Side-chain swaps in a minibinder against an antitoxin SocA-like Panacea domain-containing protein from Rhodobacterales

Target sequence: MSAQTIADDVLKLAKRRRLALTPMQLMKLVYIAYGWHLAMQGSKLFNERIEAWKYGPVIPDLYQATKHFGGSAIPAHLIANAPTSHPELEAFLDSIVENYGKYSGVALSNLTHRAGTPWHRVYRPNVLNIEIPDEFIREHYQQGLDARRATAAAN

Starting binder: MSEDEKKKRLLKFLQKKLDYNYNFLMAELDLSEEEKKEVEKLYKEKSAELSKKRDSSYEKVKEFSKDVMEAFEKFVRGEGRI

In silico complex, binder last:
């Protein structure tokens, strides 16, 4: 799957929930989905590069496809039209939208580039095209899963 | 696709929705310990109810699906949760 087909699925699911997404919101939701999928399933959701930019993680191919909307909402079917229908992926992406889709682009940006994040570990001012390693992304989201297991065990 | 196949797909989808919502909410650092206990209880209750729906008709599973899709909505909040 490509990052743009994942983004198109996210837009469709957001529209079903009456959420209009800006390019910044969409970018961060797709990144967050990638991180959770990598930790939970052990495989990449897509193969496109993820880079550390000034305001957080960016998928450059998706940025190019969405940048002309600026701060405005993106139509649900602009990027790609024929996503693969898969029950596991639909439930996963719908849950991403449900749990993260009501946050502003600024809040999602802060979540993904604050201290302790994969972005923060690699970002350097004025250095272009810094890739965020999958290992750092997996470690970060695996820590979230480990915290969940600790809470379940205490109950 | 038969109604039995539609039912099996819907049941699988709904259980995965419960699992993912549980995982994402429990990883959320802003939830209080009381809220985490409530999420755990809700997850267990809805999973048990869903398991019993395996013997129900497709129409009864569809009626229950709204309950699953809405189960965790009250815990999702704006800027204060992340």
């Amino acid at each position: 799957m490509s990052a743009q087909t994942i983004a198109d699925d996210v837009l469709k699911l957001a529209k079903r929930r009456r959420l209009a997404l800006t390019p910044m919101q969409l970018m961060k939701l797709v990144y967050i989905a990638y991180g959770w999928h990598l930790a939970m399933q052990g495989s990449k959701l897509f193969n496109e590069r993820i880079e550390a930019w000034k305001y957080g993680p960016v998928i450059p191919d998706l940025y190019q496809a969405t940048k002309h909307f600026g701060g405005s909402a993106i139509p649900a079917h602009l990027i790609a039209n024929a996503p693969t229908s898969h029950p596991e992926l639909e439930a996963f992406l719908d849950s991403i939208v449900e749990n993260y889709g009501k946050y502003s682009g600024v809040a999602l940006s802060n979540l993904t580039h604050r201290a302790g994040t994969p972005w923060h570990r690699v970002y350097r001012p004025n250095v272009l095209n810094i890739e965020i390693p999958d290992e750092f992304i997996r470690e970060h989201y695996q820590q979230g899963l480990d915290a969940r297991r600790a809470t379940a065990a205490a109950n | 696709m038969s109604e039995d196949e539609k039912k099996k797909r819907l049941l699988k989808f709904l259980q995965k929705k419960l699992d993912y919502n549980y995982n994402f909410l429990m990883a959320e650092l802003d939830l209080s310990e009381e809220e985490k206990k409530e999420v755990e209880k809700l997850y267990k209750e809805k999973s048990a109810e869903l398991s019993k729906k395996r013997d129900s008709s497709y129409e009864k599973v569809k009626e229950f699906s709204k309950d699953v899709m809405e189960a965790f909505e009250k815990f999702v909040r704006g800027e204060g949760r992340i």

Every structure and binding effect described here is computed, not measured.

1. Leu25His/Met69Gln ranks far lower than the starting binder. Leu25 only grazes the target's Asn99, and His25 hydrogen bonds to it. Met69 brushes the target's Arg17, Asp94 and Glu98, while Gln69 brushes only Arg17 and Glu98. These small changes don't explain the drop, and neither swap can be blamed alone.

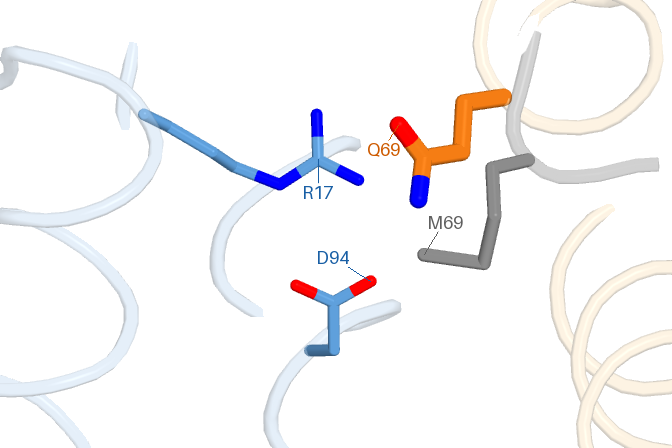
Met69Gln near the target's Arg17 and Asp94, with the old side chain gray, the new one orange and target residues blue. The close-ups each come from a single predicted structure, whose polar contacts are dashed; the text goes by what most predictions agree on, which may be fewer bonds.

2. Arg81Met is expected to reduce affinity. Both side chains pack against the target's Tyr103 from a loop near the binder's C-terminus, and the binder's Glu28 gains contact with the target's Trp36. The swap removes a positive charge, but the contacts show no clear cause.

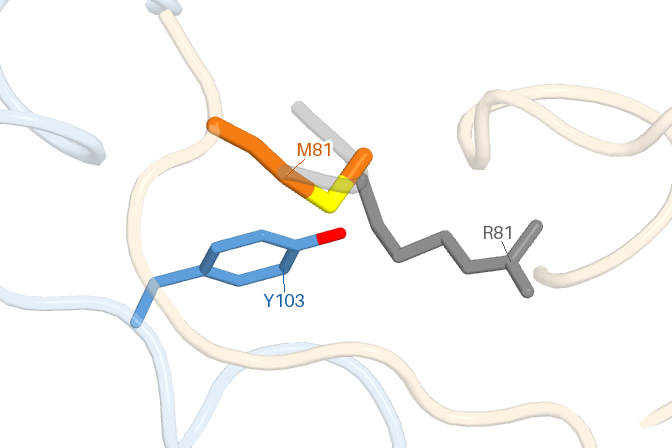
Arg81Met beside the target's Tyr103, with the old binder overlaid on the new pose.

3. With Tyr20Arg, the design ranks much lower. Tyr20, in the binder's first helix, rests against the target's Met40, Ala91, Phe92 and Ser95, and the variant has no reliable binding pose. That largely nonpolar patch probably suits a ring better than a charged group that needs water or a partner.

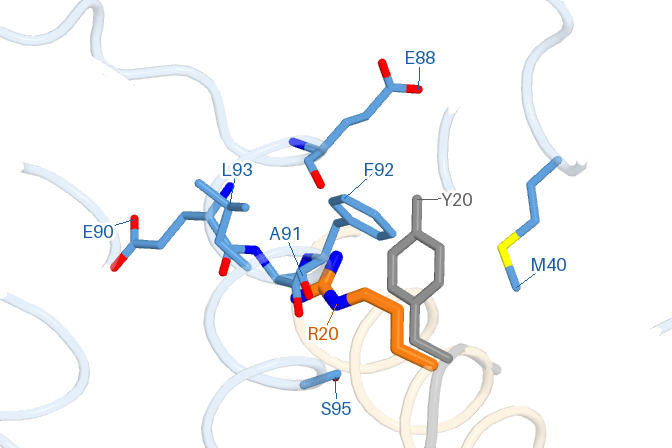
Tyr20Arg overlaid on the earlier pose, among target residues including Met40, Ala91, Phe92 and Ser95.

4. Arg9Tyr ranks higher and becomes the best design so far. Arg9 has no lasting contact with the target, whereas Tyr9 lies against its His86 and Pro87 and hydrogen bonds to its Glu90. The binder's Lys12 also settles against the target's Pro87 and Glu88. A ring with a polar tip seems to extend the first helix's grip.

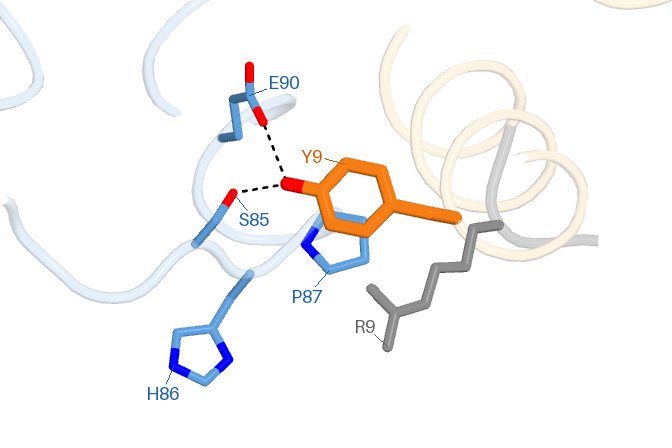
Arg9Tyr with the target's Ser85, His86, Pro87 and Glu90.

5. Phe13Ile is expected to reduce affinity sharply. Phe13, a helical turn beyond Tyr9, covers the target's Glu90 and Ala91, and with isoleucine the complex cannot be placed with confidence. Greasiness alone seems insufficient: a shorter, branched side chain probably cannot cover what the flat ring does.

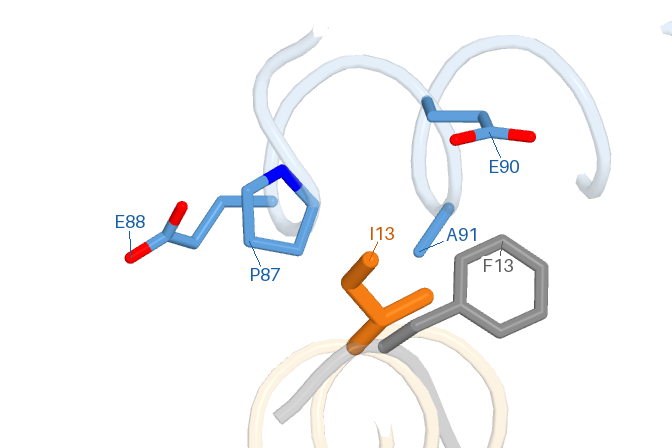
Phe13Ile overlaid on the earlier pose, by the target's Pro87, Glu88, Glu90 and Ala91.

6. Lys17Tyr/Tyr22Ile ranks far below the best design so far. Although close to the target's positive Arg17, the binder's Lys17 forms salt bridges with Asp94 and Glu98 and a hydrogen bond with Ser95. Tyr22 merely skims the target's Arg148 and Ala152. No dependable pose emerges, and the lost salt bridges are the likelier cause, though the swaps are not separated.

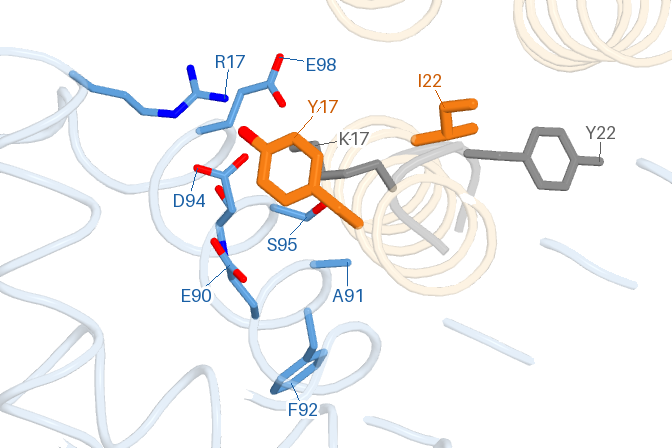
Lys17Tyr/Tyr22Ile overlaid on the earlier pose, with target residues including Arg17, Asp94, Ser95 and Glu98.

7. Arg81Met, now alongside Tyr9, ranks about level. Met81 gives up arginine's contact with the target's Tyr103, while the binder's Glu79 moves against Lys102 and Tyr103, perhaps compensating. Arg81 stays.

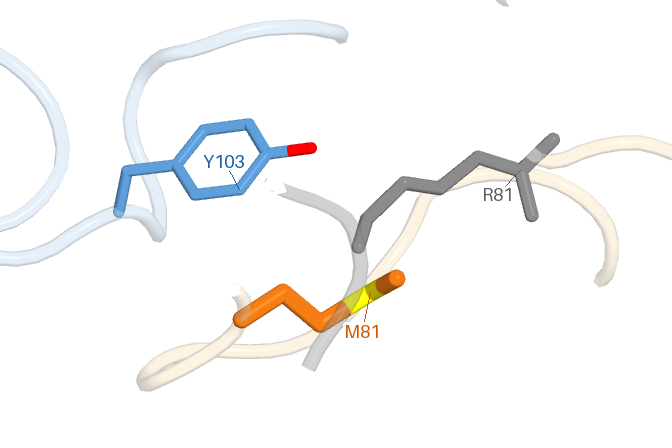
Arg81Met and the target's Tyr103, with the old binder overlaid on the new pose.

8. Glu79Ile is expected to reduce affinity. From the binder's terminal loop, Glu79 hydrogen bonds to the target's Ser104, including its backbone. Isoleucine's side chain cannot do that and finds no stable contact, and the binder's Ile82 also leaves the target's Tyr103. Losing a polar tether plausibly loosens the loop.

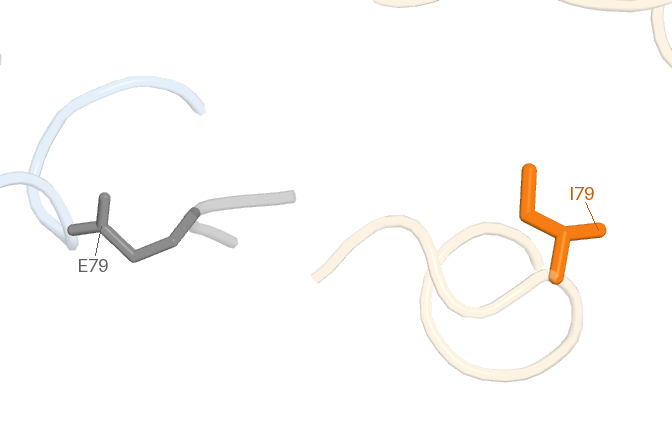
Glu79Ile, with the old binder overlaid on the new pose and no target residue near enough to draw.

9. The pair Tyr20Phe/Glu79Val ranks lower. Phe20 keeps tyrosine's packing against the target's Met40, Ala91 and Phe92. Val79 trades the bonds to the target's Ser104 for a backbone hydrogen bond to Lys102. The drop resembles that of Glu79Ile, but removing the Tyr20 hydroxyl may also contribute.

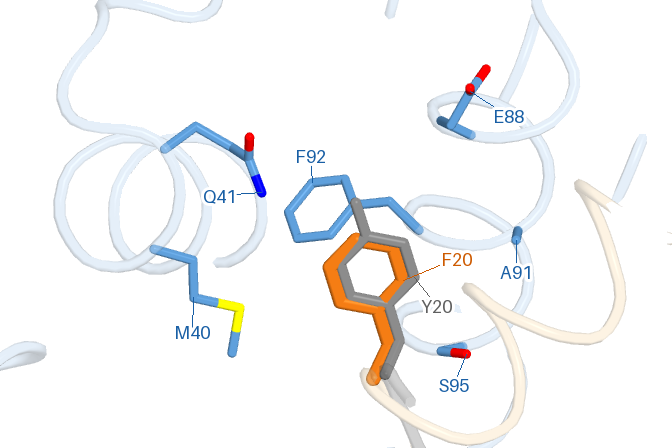
Tyr20Phe among the target's Met40, Gln41, Glu88, Ala91, Phe92 and Ser95.

10. Met26Arg leaves predicted affinity essentially unchanged and is not kept. Either side chain lies along the target's Arg148 from the binder's first helix. Arginine brings like charges together, but its long hydrocarbon stem may preserve enough packing to offset that.

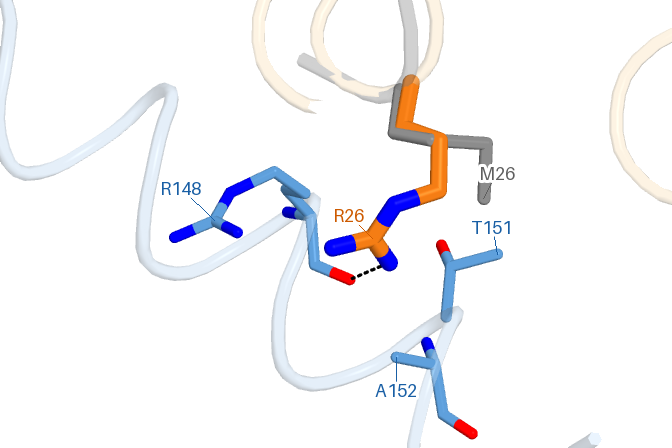
Met26Arg next to the target's Arg148, Thr151 and Ala152.

11. Lys17Ser/Phe24Tyr is expected to reduce affinity greatly. Serine cannot replace the binder's salt bridges to Asp94 and Glu98. Tyrosine adds a hydroxyl where Phe24 nestles among the target's Trp36, Met40, Phe92, Ser95, Ile96 and Asn99. The pose becomes uncertain, and either swap could be responsible, although both variants lacking Lys17 fare similarly.

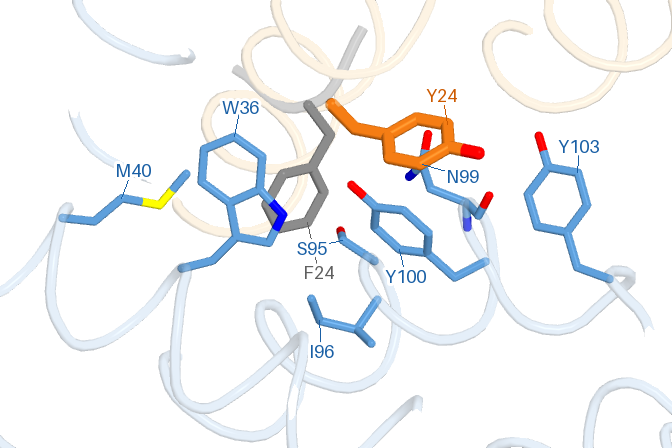
Phe24Tyr overlaid on the earlier pose, among target residues including Trp36, Met40, Ile96 and Asn99.

12. Leu25Ala ranks higher and is carried forward. Leu25 hardly reaches the target's Asn99, Ala25 makes no persistent contact, and the binder's Phe24 loses touch with the target's Phe92. The contacts don't account for the gain. Alanine may simply favor the helix or relieve crowding.

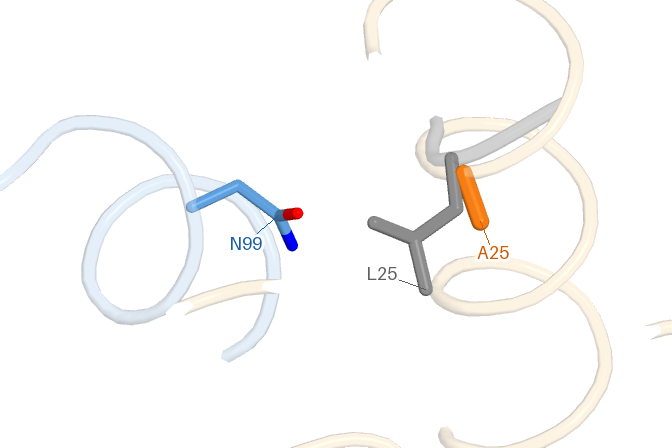
Leu25Ala near the target's Asn99.

13. Glu28Ala is expected to enhance affinity, giving a new best design so far. Glu28, in the first helix, packs against the target's Trp36 and Tyr100 and hydrogen bonds to the latter, while Ala28 touches only Trp36. The binder's loop shifts too, with Gly80 and Arg81 forming backbone hydrogen bonds to the target's Tyr103 and Arg114, respectively. Burying a carboxylate between aromatic rings may cost more than its hydrogen bond repays.

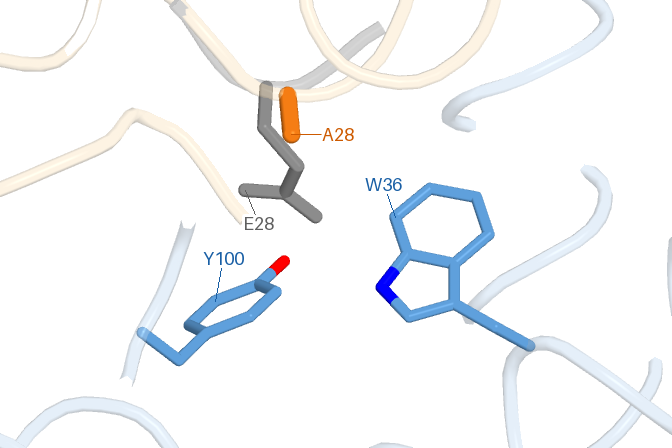
Glu28Ala with the target's Trp36 and Tyr100.

14. Val76Ile ranks about the same, so valine stays. In the binder's third helix, Val76 touches the target's Asn99, and isoleucine reaches Glu98 as well. One extra carbon against these polar residues apparently buys little.

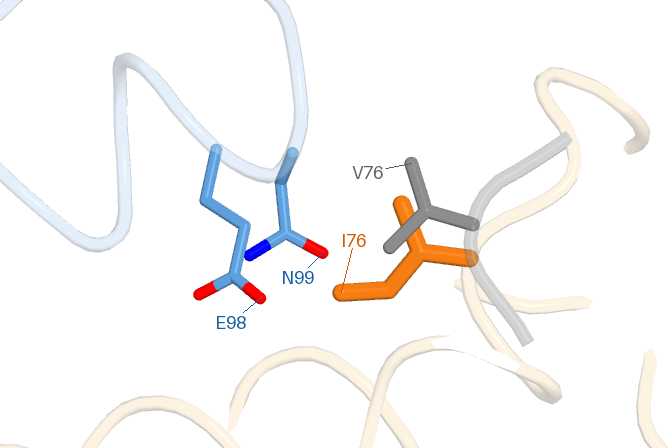
Val76Ile beside the target's Glu98 and Asn99.

15. Tyr9Glu ranks much lower. Tyr9 here packs against the target's His86 and Pro87 and hydrogen bonds to Glu90 and the Ser85 backbone. Glutamate keeps none of this and may be repelled by Glu90. Since arginine also finds no foothold, the ring and its hydroxyl seem to matter more than charge.

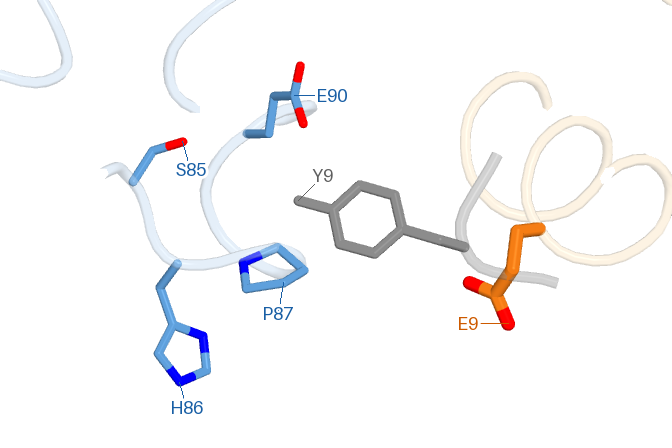
Tyr9Glu with the target's Ser85, His86, Pro87 and Glu90.

16. For Val76Phe, the prediction is a large reduction in affinity. Like isoleucine, phenylalanine adds the target's Glu98 to the Asn99 contact. However, the binder's Tyr9 loses its bond to the target's Ser85, and its Lys17 comes off Ala91. The bulkier ring may nudge the first helix out of position.

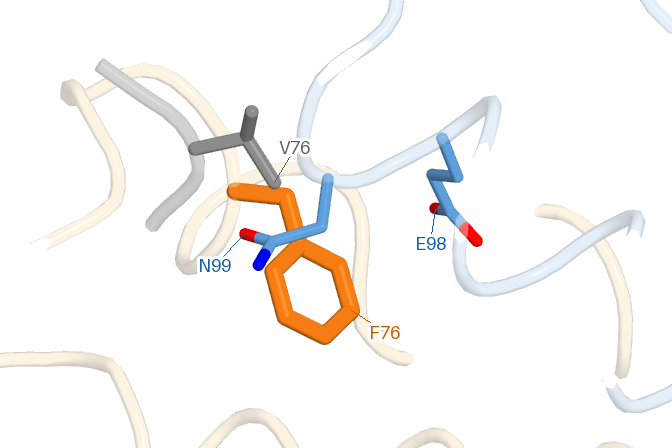
Val76Phe beside the target's Glu98 and Asn99.

17. Phe24Ile/Arg77Ser ranks higher, and both swaps are kept. Ile24 leaves the target's Trp36, Met40 and Ile96, holds Ser95 and Asn99, and adds Tyr100. Arg77 has no consistent contact, while Ser77 just brushes the target's Lys102. The binder's Val76 and Gly78 gain backbone hydrogen bonds to Lys102, and Arg81 replaces Gly80 in bonding to Tyr103. The loop may seat better, but neither swap can be credited alone.

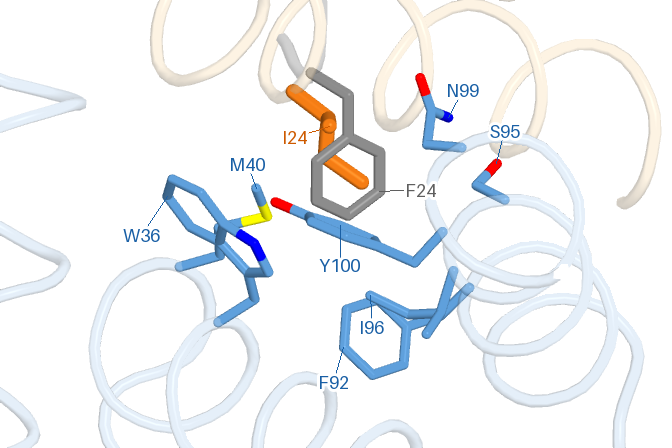
Phe24Ile among target residues including Trp36, Met40, Ser95, Asn99 and Tyr100.

18. Arg81Met on this background ranks lower. Arg81's backbone hydrogen bonds to the target's Tyr103, whereas Met81 bonds to Tyr100 and packs against Trp36, His140 and Tyr141. Elsewhere, the binder's Tyr20 loses a hydrogen bond to the target's Gln41. The loop appears to relocate, and its new contacts bring no predicted benefit.

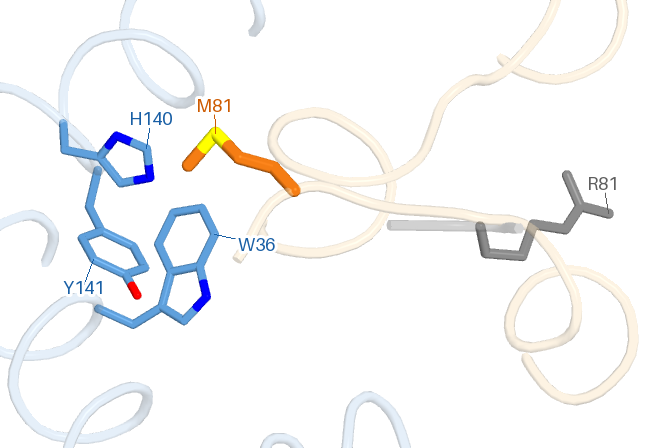
Arg81Met with the target's Trp36, His140 and Tyr141, and the old binder overlaid on the new pose.

The best design overall carries Arg9Tyr/Phe24Ile/Leu25Ala/Glu28Ala/Arg77Ser. It ranks far higher than the start, and its interface is predicted with confidence.

Final binder: MSEDEKKKYLLKFLQKKLDYNYNIAMAALDLSEEEKKEVEKLYKEKSAELSKKRDSSYEKVKEFSKDVMEAFEKFVSGEGRI

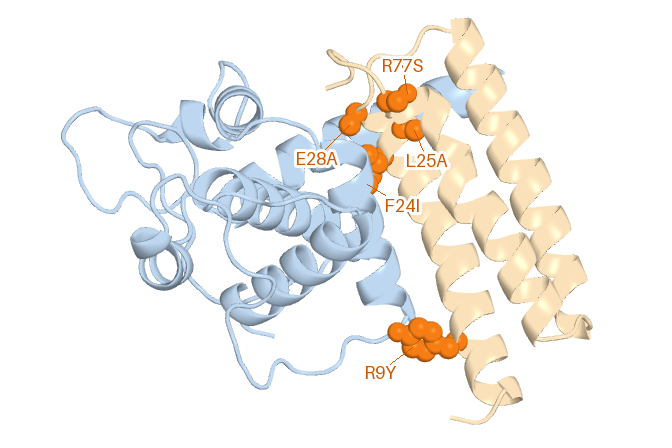
The final complex, with the target pale blue, the binder pale orange and the changed side chains as orange spheres.

For this target, the predictions favor an interface carried by the binder's first helix. They favor aromatic side chains at Tyr9, against the target's His86 and Pro87; at Phe13, over Glu90 and Ala91; and at Tyr20, against Met40, Ala91 and Phe92. Between these, the binder's Lys17 supplies a positive charge for the target's Asp94 and Glu98, though it is only ever swapped as part of a pair. The binder's Asn21 and Asn23, never varied, hydrogen bond to the target's Ser95, Glu98 and Asn99 and to its Arg148, respectively.

Further along the binder, less bulk is favored: alanine at 25 and 28, and isoleucine at 24 together with serine at 77. Position 76 accepts valine or isoleucine, and position 26 methionine or arginine. The terminal loop holds the target's Lys102 and Tyr103 largely through backbone hydrogen bonds, and does best keeping Glu79 and Arg81. The predictions argue against charge at binder positions 9, 20 and 28, isoleucine at 13, a ring at 76, and greasy replacements at 79 or 81, even when a swap adds contacts.